# Reading an antibody interface with a putative pterin-4-alpha-carbinolamine dehydratase

A loop arginine stands out in this site on a bacterial putative pterin-4-alpha-carbinolamine dehydratase. It lies between a tyrosine and a second arginine, and the starting antibody Fv holds it with backbone hydrogen bonds and a salt bridge.

Target sequence: MKLIDQHCTHGAPALDPATIQTRLLDVPEWQAIDGTIAREFTFANYRATIDFVNAIANMAEAQNHHPEMTVGYRRCTVAYTTHSAGGALSDNDFICAARADAIYVQGPSA

Starting Fv: VH: EVTLKESGPALVKPTQTLTLTCTFSGFSLSTNGLEAGWIRQPPGKALEWLANIFLNDAKSYNPSLKNRLTISKDTSKNQVVLTMTNMDPVDTATYYCARIKNQAFDVWGQGTMVTVSS VL: DIQMTQSPSSLSASVGDRVTITCLASEDVNKYLAWYQQKPGKAPKLLIYAASKLQSGVPSRFSGSGSGTDYTLTISSLQPEDFATYYCQQDYSEAETFGGGTKVEIK

This is the structural model for those sequences.
């Protein structure tokens, strides 16, 4: 089952290191550092950046799993971790990373 | 391995429209997002950025040339296309396409020389 | 548009020399700056992105530094294959701009 077809679940457990490496193959633009995965997205202008931020916010609300976002002029960094798993990575982080990638490819209005 | 190849005419007359095509290999536009740009270099001169195309067809253009430039994608042909109107001898240059990744042009085509003369 | 001023426009150096090339932006580019190497008749090759990050496959003798408006490319020990023209490029603004280039020649 593809990550983008899955949904975040309450209380998702921390993943072991081998599973994390497998999940990273599905989100190759994301970097894993200290229990966090993050990606910096780049846009043509500020309006496109903000439209993406809003689309990510809508997805995060639907999944009930929220990222930390750093928003710049033409960039947005999205970072995921699972606090209920002790600040480790869970499947929820990878599900939402894959969904963020899909939003970026399709564009916010889709 | 992603590779890019520019194609188009080597010779264009003044006032004509130039159409250049960048074909991607080792990467599918229909299943992956792609961001790419066009850069030119007149003989013996510096690099000059022309246009970028981002996801969902968002575009940016060199402000000094934007009335003359159109960039587009054809995902069915795995191509990015640049059109430049009203060509002039000063537009004689090597034209490159390049992939955008990590806020830089990380993969370049070999370039195609376009000469504008009568 | 953000103007990118490279210094020097050319330099002569010997194999083994430490070479420093500077790039001055007319406005703060917030480390959204790249360095490229170009050999005659060839396409440019990315060396450094995000001011200081080394592109995969690029030798570690190349390094980038700087912030704000002032950026530097350093070659710690010049090799015969490093004789080329080097360009900086900012990707902060919507209109991307390149520096004028620095030609590194054999002494």

Every structure and every effect on binding described here comes from computation, not from experiment. Antibody residues are always marked heavy or light, and all others belong to the target. Numbering runs sequentially along each chain, without an antibody numbering scheme. Each round mutates the incumbent, the best design so far, and is judged against it.

## Round 1: heavy E35I

Heavy Glu35, in CDR-H1, hydrogen-bonds to Tyr104 on a target helix. With isoleucine in its place, computed binding goes up, and this variant becomes the incumbent.

The isoleucine only grazes Thr42 and Tyr104. Elsewhere, light Tyr32 gains packing against Glu40, and heavy Gln103 loses its packing against Arg75. Stripping water from a carboxylate is costly, so the old hydrogen bond may not have repaid the price of placing a charge here.

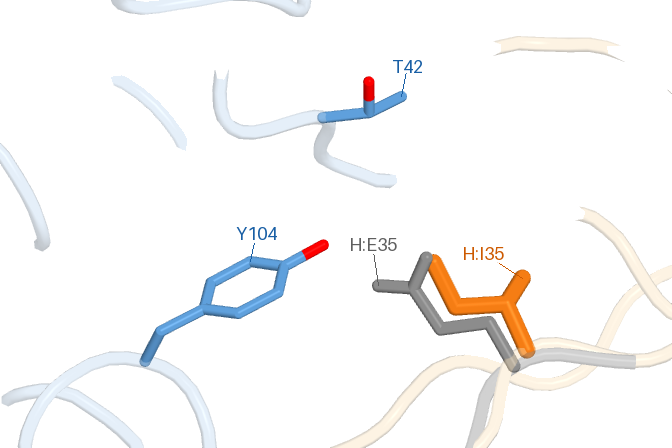
Heavy E35I is shown with the old side chain in gray, the new one in orange, and target Thr42 and Tyr104 in blue. Each close-up shows one of several predicted models, with close polar atoms joined by dashes; the discussion ignores those that don't recur across predictions.

## Round 2: heavy N56Y

In the incumbent, heavy Asn56 of CDR-H2 brushes the target's Gly107 and Pro108. Tyrosine leaves the modelled interaction essentially unchanged, so asparagine stays.

The ring rests against both loop residues, while light Tyr32 loses its packing with Glu40. These changes may offset each other, or the added contact may simply be worth little.

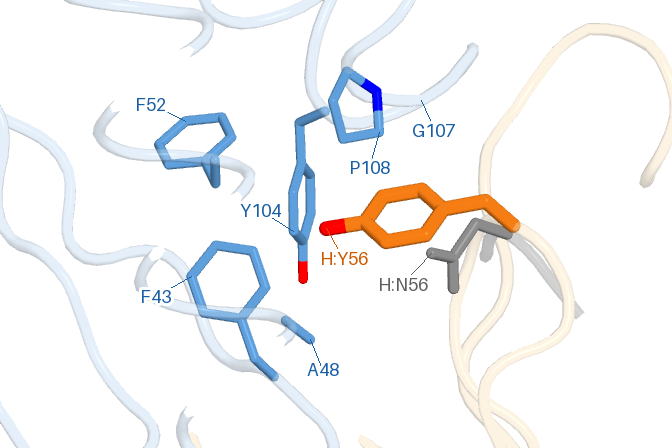
Heavy N56Y appears among target residues including Tyr104, Gly107 and Pro108.

## Round 3: light E94Y

Light Glu94, in CDR-L3, lies against Asn45 and Tyr73 and hydrogen-bonds to the latter. Exchanging it for tyrosine brings a predicted loss, and the incumbent stands.

The new side chain makes only glancing contact with Ala44, Tyr73 and Arg74. Although larger, the rigid ring seems unable to reproduce either the fit or the hydrogen bond of glutamate.

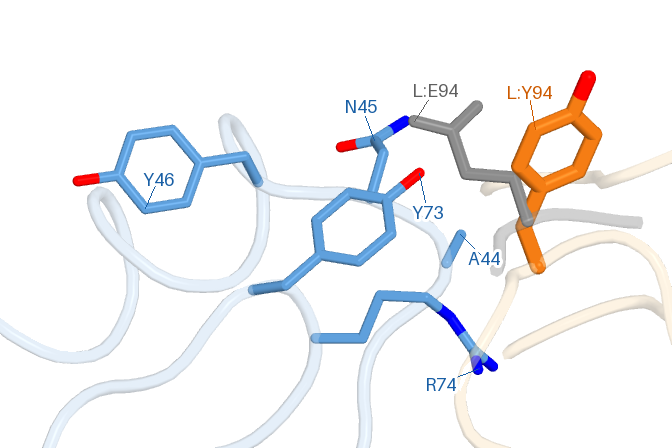
Light E94Y is drawn with target Ala44, Asn45, Tyr46, Tyr73 and Arg74.

## Round 4: light S93K

Next door, light Ser93 forms a backbone hydrogen bond with Arg74. When it becomes lysine, computed binding goes down sharply, and serine is kept.

The variant cannot be placed reliably on the target, so there are no new contacts to interpret. One possibility is that a long, positive side chain is poorly tolerated so near Arg74.

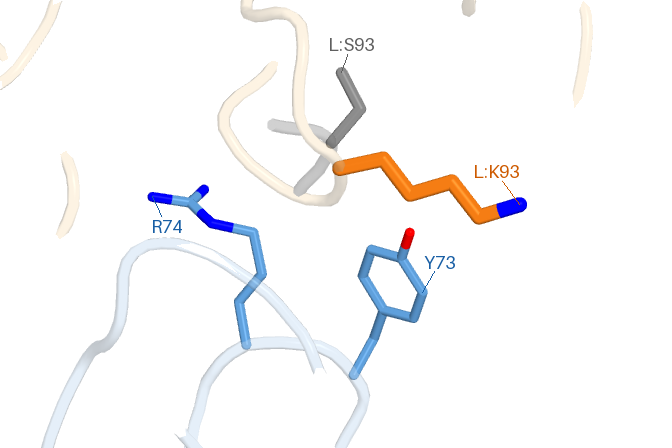
Light S93K is shown beside target Tyr73 and Arg74.

## Round 5: heavy Q103D

Heavy Gln103, in CDR-H3, hydrogen-bonds to Glu40 on a target strand. Aspartate here yields a predicted gain and is carried forward alongside heavy E35I.

Heavy Asp103 forms a salt bridge with Arg75, although it also sits near the negative Glu40. The bridge between heavy Lys101 and Glu29 disappears, as does the packing of light Tyr32 against Glu40. Pairing with Arg75 apparently outweighs these costs.

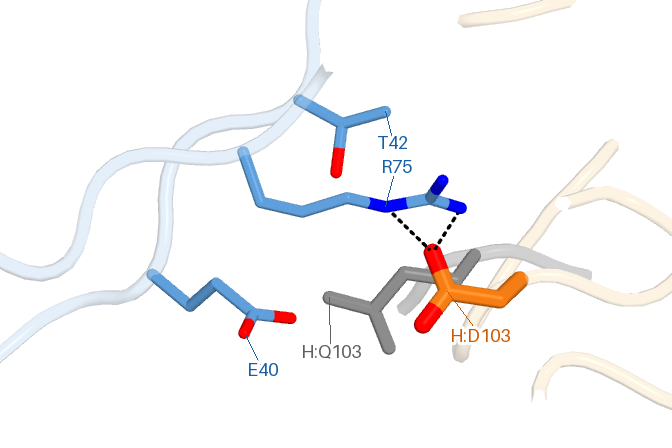
Heavy Q103D is pictured with target Glu40, Thr42 and Arg75.

## Round 6: heavy L55V

Heavy Leu55, in CDR-H2, now leans on the target's helical Val105. Shortening it to valine makes the modelled interaction stronger, and the mutation joins the incumbent.

Valine fits against both Tyr104 and Val105, and neighbouring heavy Asn56 gains a hydrogen bond to the Tyr104 backbone. The smaller side chain probably lets the loop settle more snugly against the helix.

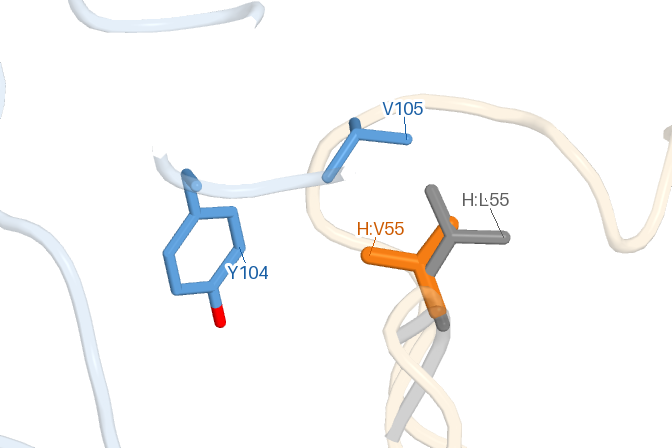
Heavy L55V appears next to target Tyr104 and Val105.

## Round 7: light D91R

Light Asp91, in CDR-L3, engages Arg74 and Arg75 through salt bridges and backbone hydrogen bonds. Reversing its charge with arginine sends computed binding down, so aspartate remains.

The backbone bonds survive, and light Tyr92 adds one to Arg75. However, a positive group now faces the target's arginine pair, and that switch from attraction to repulsion is the likely cause.

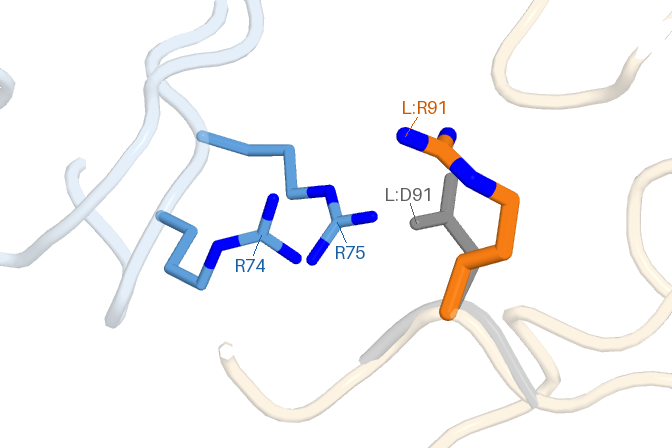
Light D91R is drawn with target Arg74 and Arg75.

## Round 8: heavy G33M

Heavy Gly33, in CDR-H1, is only just in contact with Arg39 and Tyr104. Introducing methionine results in a predicted loss, and the mutation is dropped.

Methionine presses against Arg39, Asp101, Tyr104 and Val105. Meanwhile, heavy Asn32 loses its hydrogen bonds to Arg39 and the Asp101 backbone, and heavy Ile35 loses the packing it has by now acquired against Thr42. The added bulk appears to displace contacts more useful than those it creates.

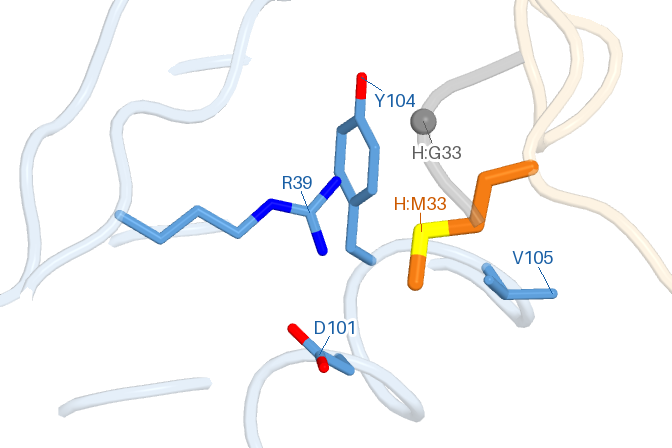
Heavy G33M is shown among target Arg39, Asp101, Tyr104 and Val105.

## Round 9: heavy V55Y

Heavy Val55 sits against Tyr104 and Val105. With tyrosine at this position, the modelled interaction gets much weaker, and valine is retained.

The ring keeps the packing with Val105 but not with Tyr104. Valine outranks both leucine and tyrosine, which suggests that the space beside this helix suits a compact side chain.

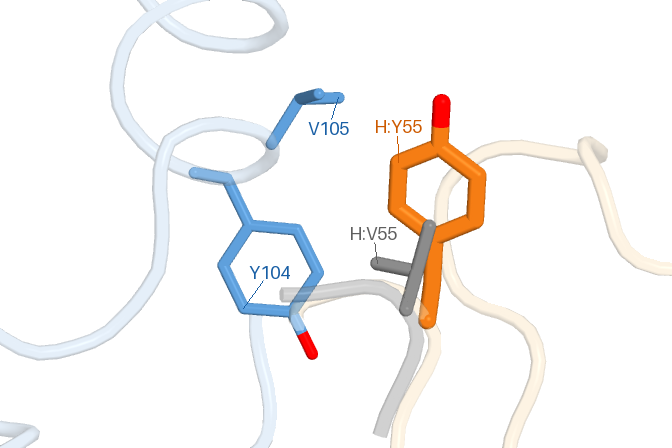
Heavy V55Y is pictured beside target Tyr104 and Val105.

## Round 10: heavy A58V

Heavy Ala58, in CDR-H2, skims Ala44 in a target loop. Computed binding goes down when it is enlarged to valine, leaving the incumbent in place.

Valine makes fuller contact with Ala44, light Tyr32 packs against Glu40, and light Tyr92 gains a backbone hydrogen bond to Arg75. Yet heavy Asn32 loses its bonds to Arg39 and Asp101, and heavy Ile35 its packing with Thr42. The larger residue may shift the antibody at the expense of CDR-H1.

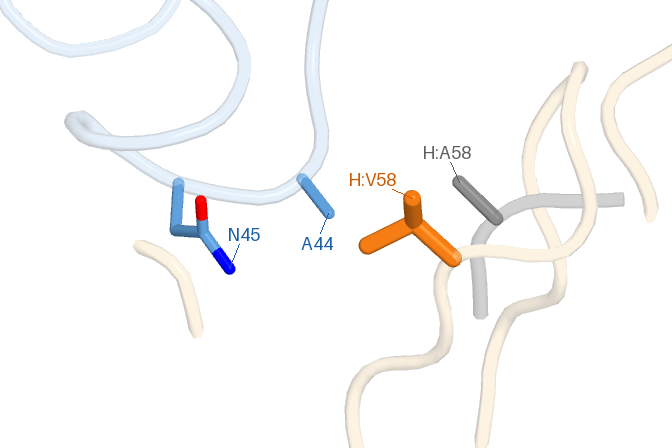
Heavy A58V appears with target Ala44 and Asn45.

## Round 11: light E94D

Light Glu94, which packs against Asn45 and Tyr73 and hydrogen-bonds to Tyr73, is shortened to aspartate. The result is a predicted loss, so glutamate stays.

Aspartate preserves the charge and the hydrogen bond but gives up the packing, and heavy Phe54 no longer rests on Thr42. Together with round 3, this suggests that glutamate's reach and flexibility matter, and that charge alone is not enough.

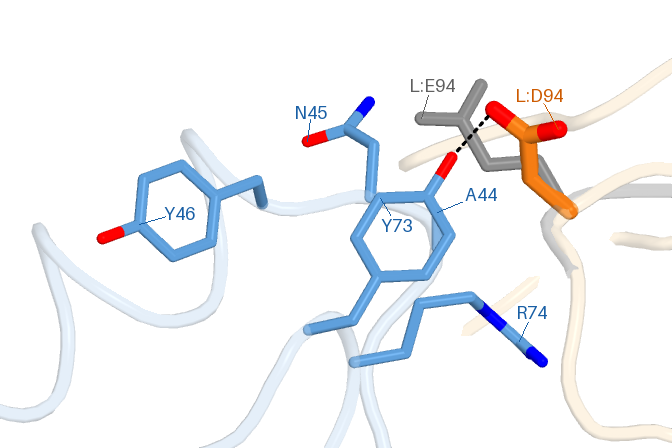
Light E94D is shown with target Ala44, Asn45, Tyr46, Tyr73 and Arg74.

## Round 12: light Y92Q

Light Tyr92, in CDR-L3, lies against Tyr73 and makes a backbone hydrogen bond with Arg74. Substituting glutamine weakens the modelled interaction, and the incumbent holds.

Glutamine has a backbone bond with Arg75 instead and lacks the Tyr73 packing. Light Tyr32 gains packing against Glu40, but heavy Phe54 loses its packing with Thr42 and heavy Asn56 its bond to the Tyr104 backbone. Contact between the tyrosines may help position the wider interface.

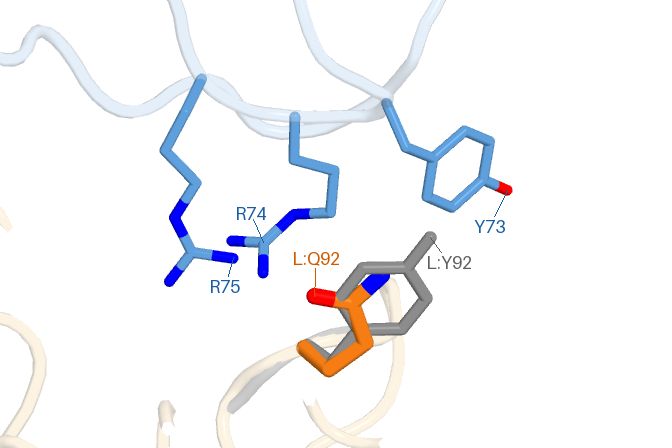
Light Y92Q is drawn beside target Tyr73, Arg74 and Arg75.

## Round 13: heavy D103L

Heavy Asp103 pairs with Arg75 while lying close to the like-charged Glu40. Replacing it with leucine produces a large predicted loss, and aspartate is kept.

Leucine nestles against Thr42 and Arg75, and light Glu96 gains a salt bridge with Arg74. Heavy Asn32, however, loses its bonds to Arg39 and Asp101 and its packing with Val105. Nonpolar contact seems a poor substitute for the Arg75 salt bridge, and the disturbance in CDR-H1 probably adds to the cost.

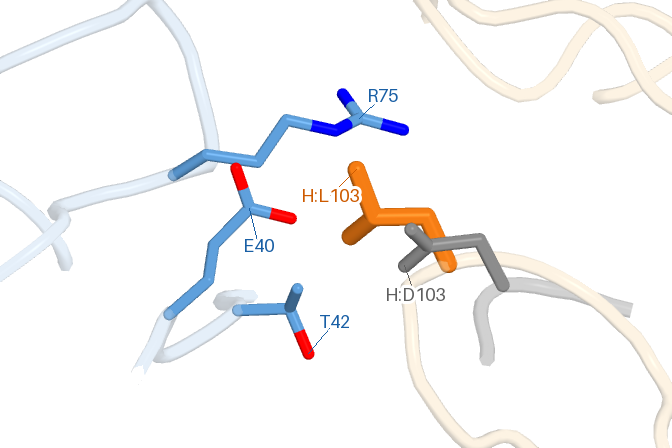
Heavy D103L appears with target Glu40, Thr42 and Arg75.

## Round 14: light Y92V

Light Tyr92, with its Tyr73 packing and backbone bond to Arg74, is changed to valine. Computed binding drops steeply, and the variant is set aside.

The backbone bond persists without the Tyr73 packing. Light Tyr32 gains packing against Glu40, but heavy Asn32 loses its Asp101 bond and Val105 packing, and heavy Ile35 comes away from Thr42. Besides lacking a ring, valine branches close to the backbone, which might alter how the loop sits.

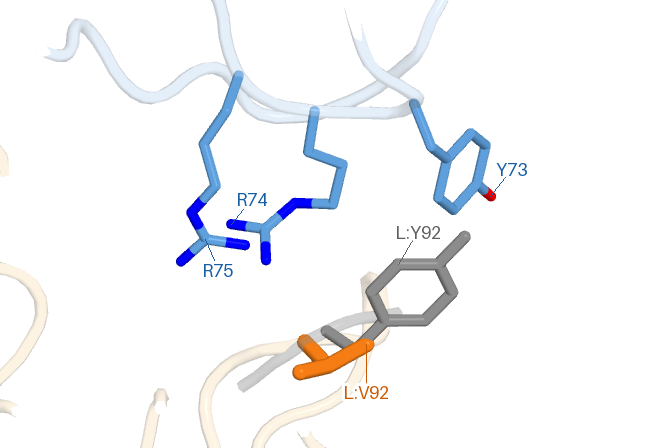
Light Y92V is pictured with target Tyr73, Arg74 and Arg75.

## Round 15: light Y92S

Serine now replaces light Tyr92, the partner of Tyr73 and Arg74. The modelled interaction gets weaker, and tyrosine remains.

Serine keeps the backbone bond to Arg74 and loses the Tyr73 packing, with no other contact changes apparent. Glutamine, valine and serine all forfeit that packing and all rank below tyrosine, which points to the ring as the useful feature.

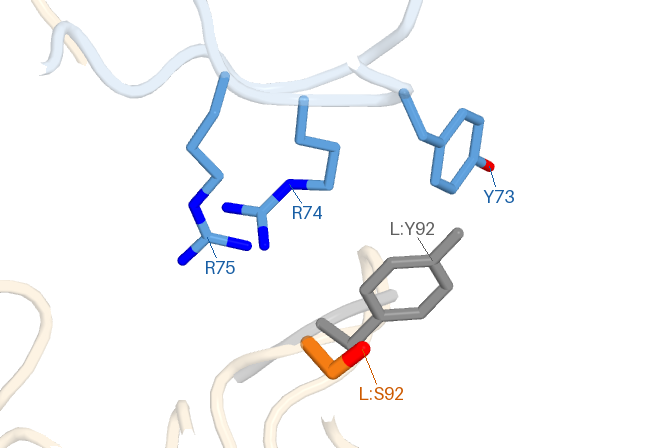
Light Y92S is shown next to target Tyr73, Arg74 and Arg75.

## Round 16: light Y32D

Light Tyr32, in CDR-L1, hydrogen-bonds to Glu40 and rests against Arg75. Mutation to aspartate brings a large predicted loss, so the incumbent is unchanged.

Aspartate forms a salt bridge with Arg75 but gives up the tyrosine's hydrogen bond and packing. Heavy Asn32 also loses its hold on Arg39, Asp101 and Val105. Since light Asp91 and heavy Asp103 already pair with Arg75, another acid probably adds too little to compensate.

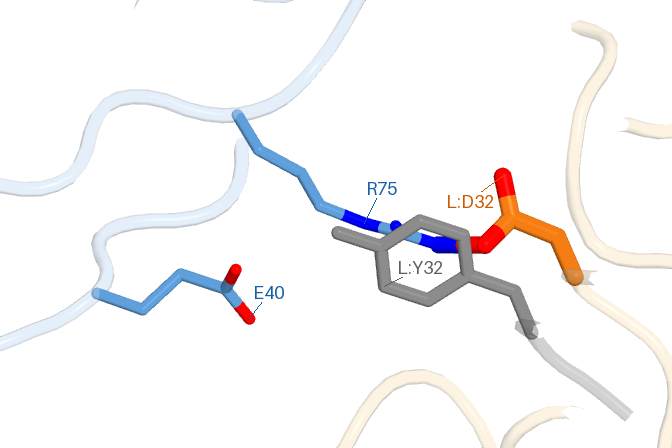
Light Y32D is drawn with target Glu40 and Arg75.

## The best design and what the target favors

The best design of the series carries heavy E35I, L55V and Q103D, with the light chain unchanged. Its computed binding is far stronger than that of the start, and its interface is predicted with confidence.

Final Fv: VH: EVTLKESGPALVKPTQTLTLTCTFSGFSLSTNGLIAGWIRQPPGKALEWLANIFVNDAKSYNPSLKNRLTISKDTSKNQVVLTMTNMDPVDTATYYCARIKNDAFDVWGQGTMVTVSS VL: DIQMTQSPSSLSASVGDRVTITCLASEDVNKYLAWYQQKPGKAPKLLIYAASKLQSGVPSRFSGSGSGTDYTLTISSLQPEDFATYYCQQDYSEAETFGGGTKVEIK

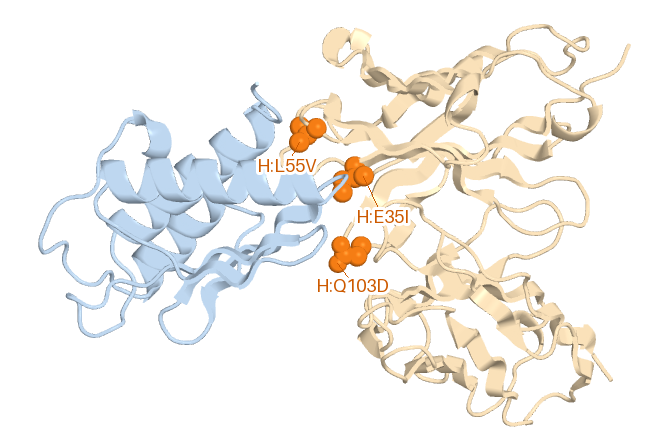
The whole final complex is shown with the target in pale blue, the antibody in pale orange, and the side chains of heavy E35I, L55V and Q103D as orange spheres.

Around the target's Arg74 and Arg75, the predictions favor aspartates at light 91 and heavy 103, supported by backbone hydrogen bonds from light 91 to 93. They also favor tyrosine at light 32, spanning Glu40 and Arg75. Target Tyr73 is best served by an aromatic ring at light 92 and the full length of glutamate at light 94.

On the heavy chain side, the models prefer nonpolar isoleucine to glutamate at heavy 35, and compact valine at heavy 55 against Tyr104 and Val105. Heavy Asn32 and Asn56 supply hydrogen bonds, although tyrosine does about as well at heavy 56 in the background tried. Heavy Phe54 covers Thr42 through Ala44, but its importance, like that of heavy Asn32, is inferred from contacts rather than from mutating it.

The predictions disfavor positive charge at light 91 or 93, extra bulk at heavy 33, 55 or 58, leucine in place of the acid at heavy 103, and removal of the ring at light 32 or 92. A new local contact is therefore worth weighing against what it displaces elsewhere, especially the hydrogen bonds of heavy Asn32.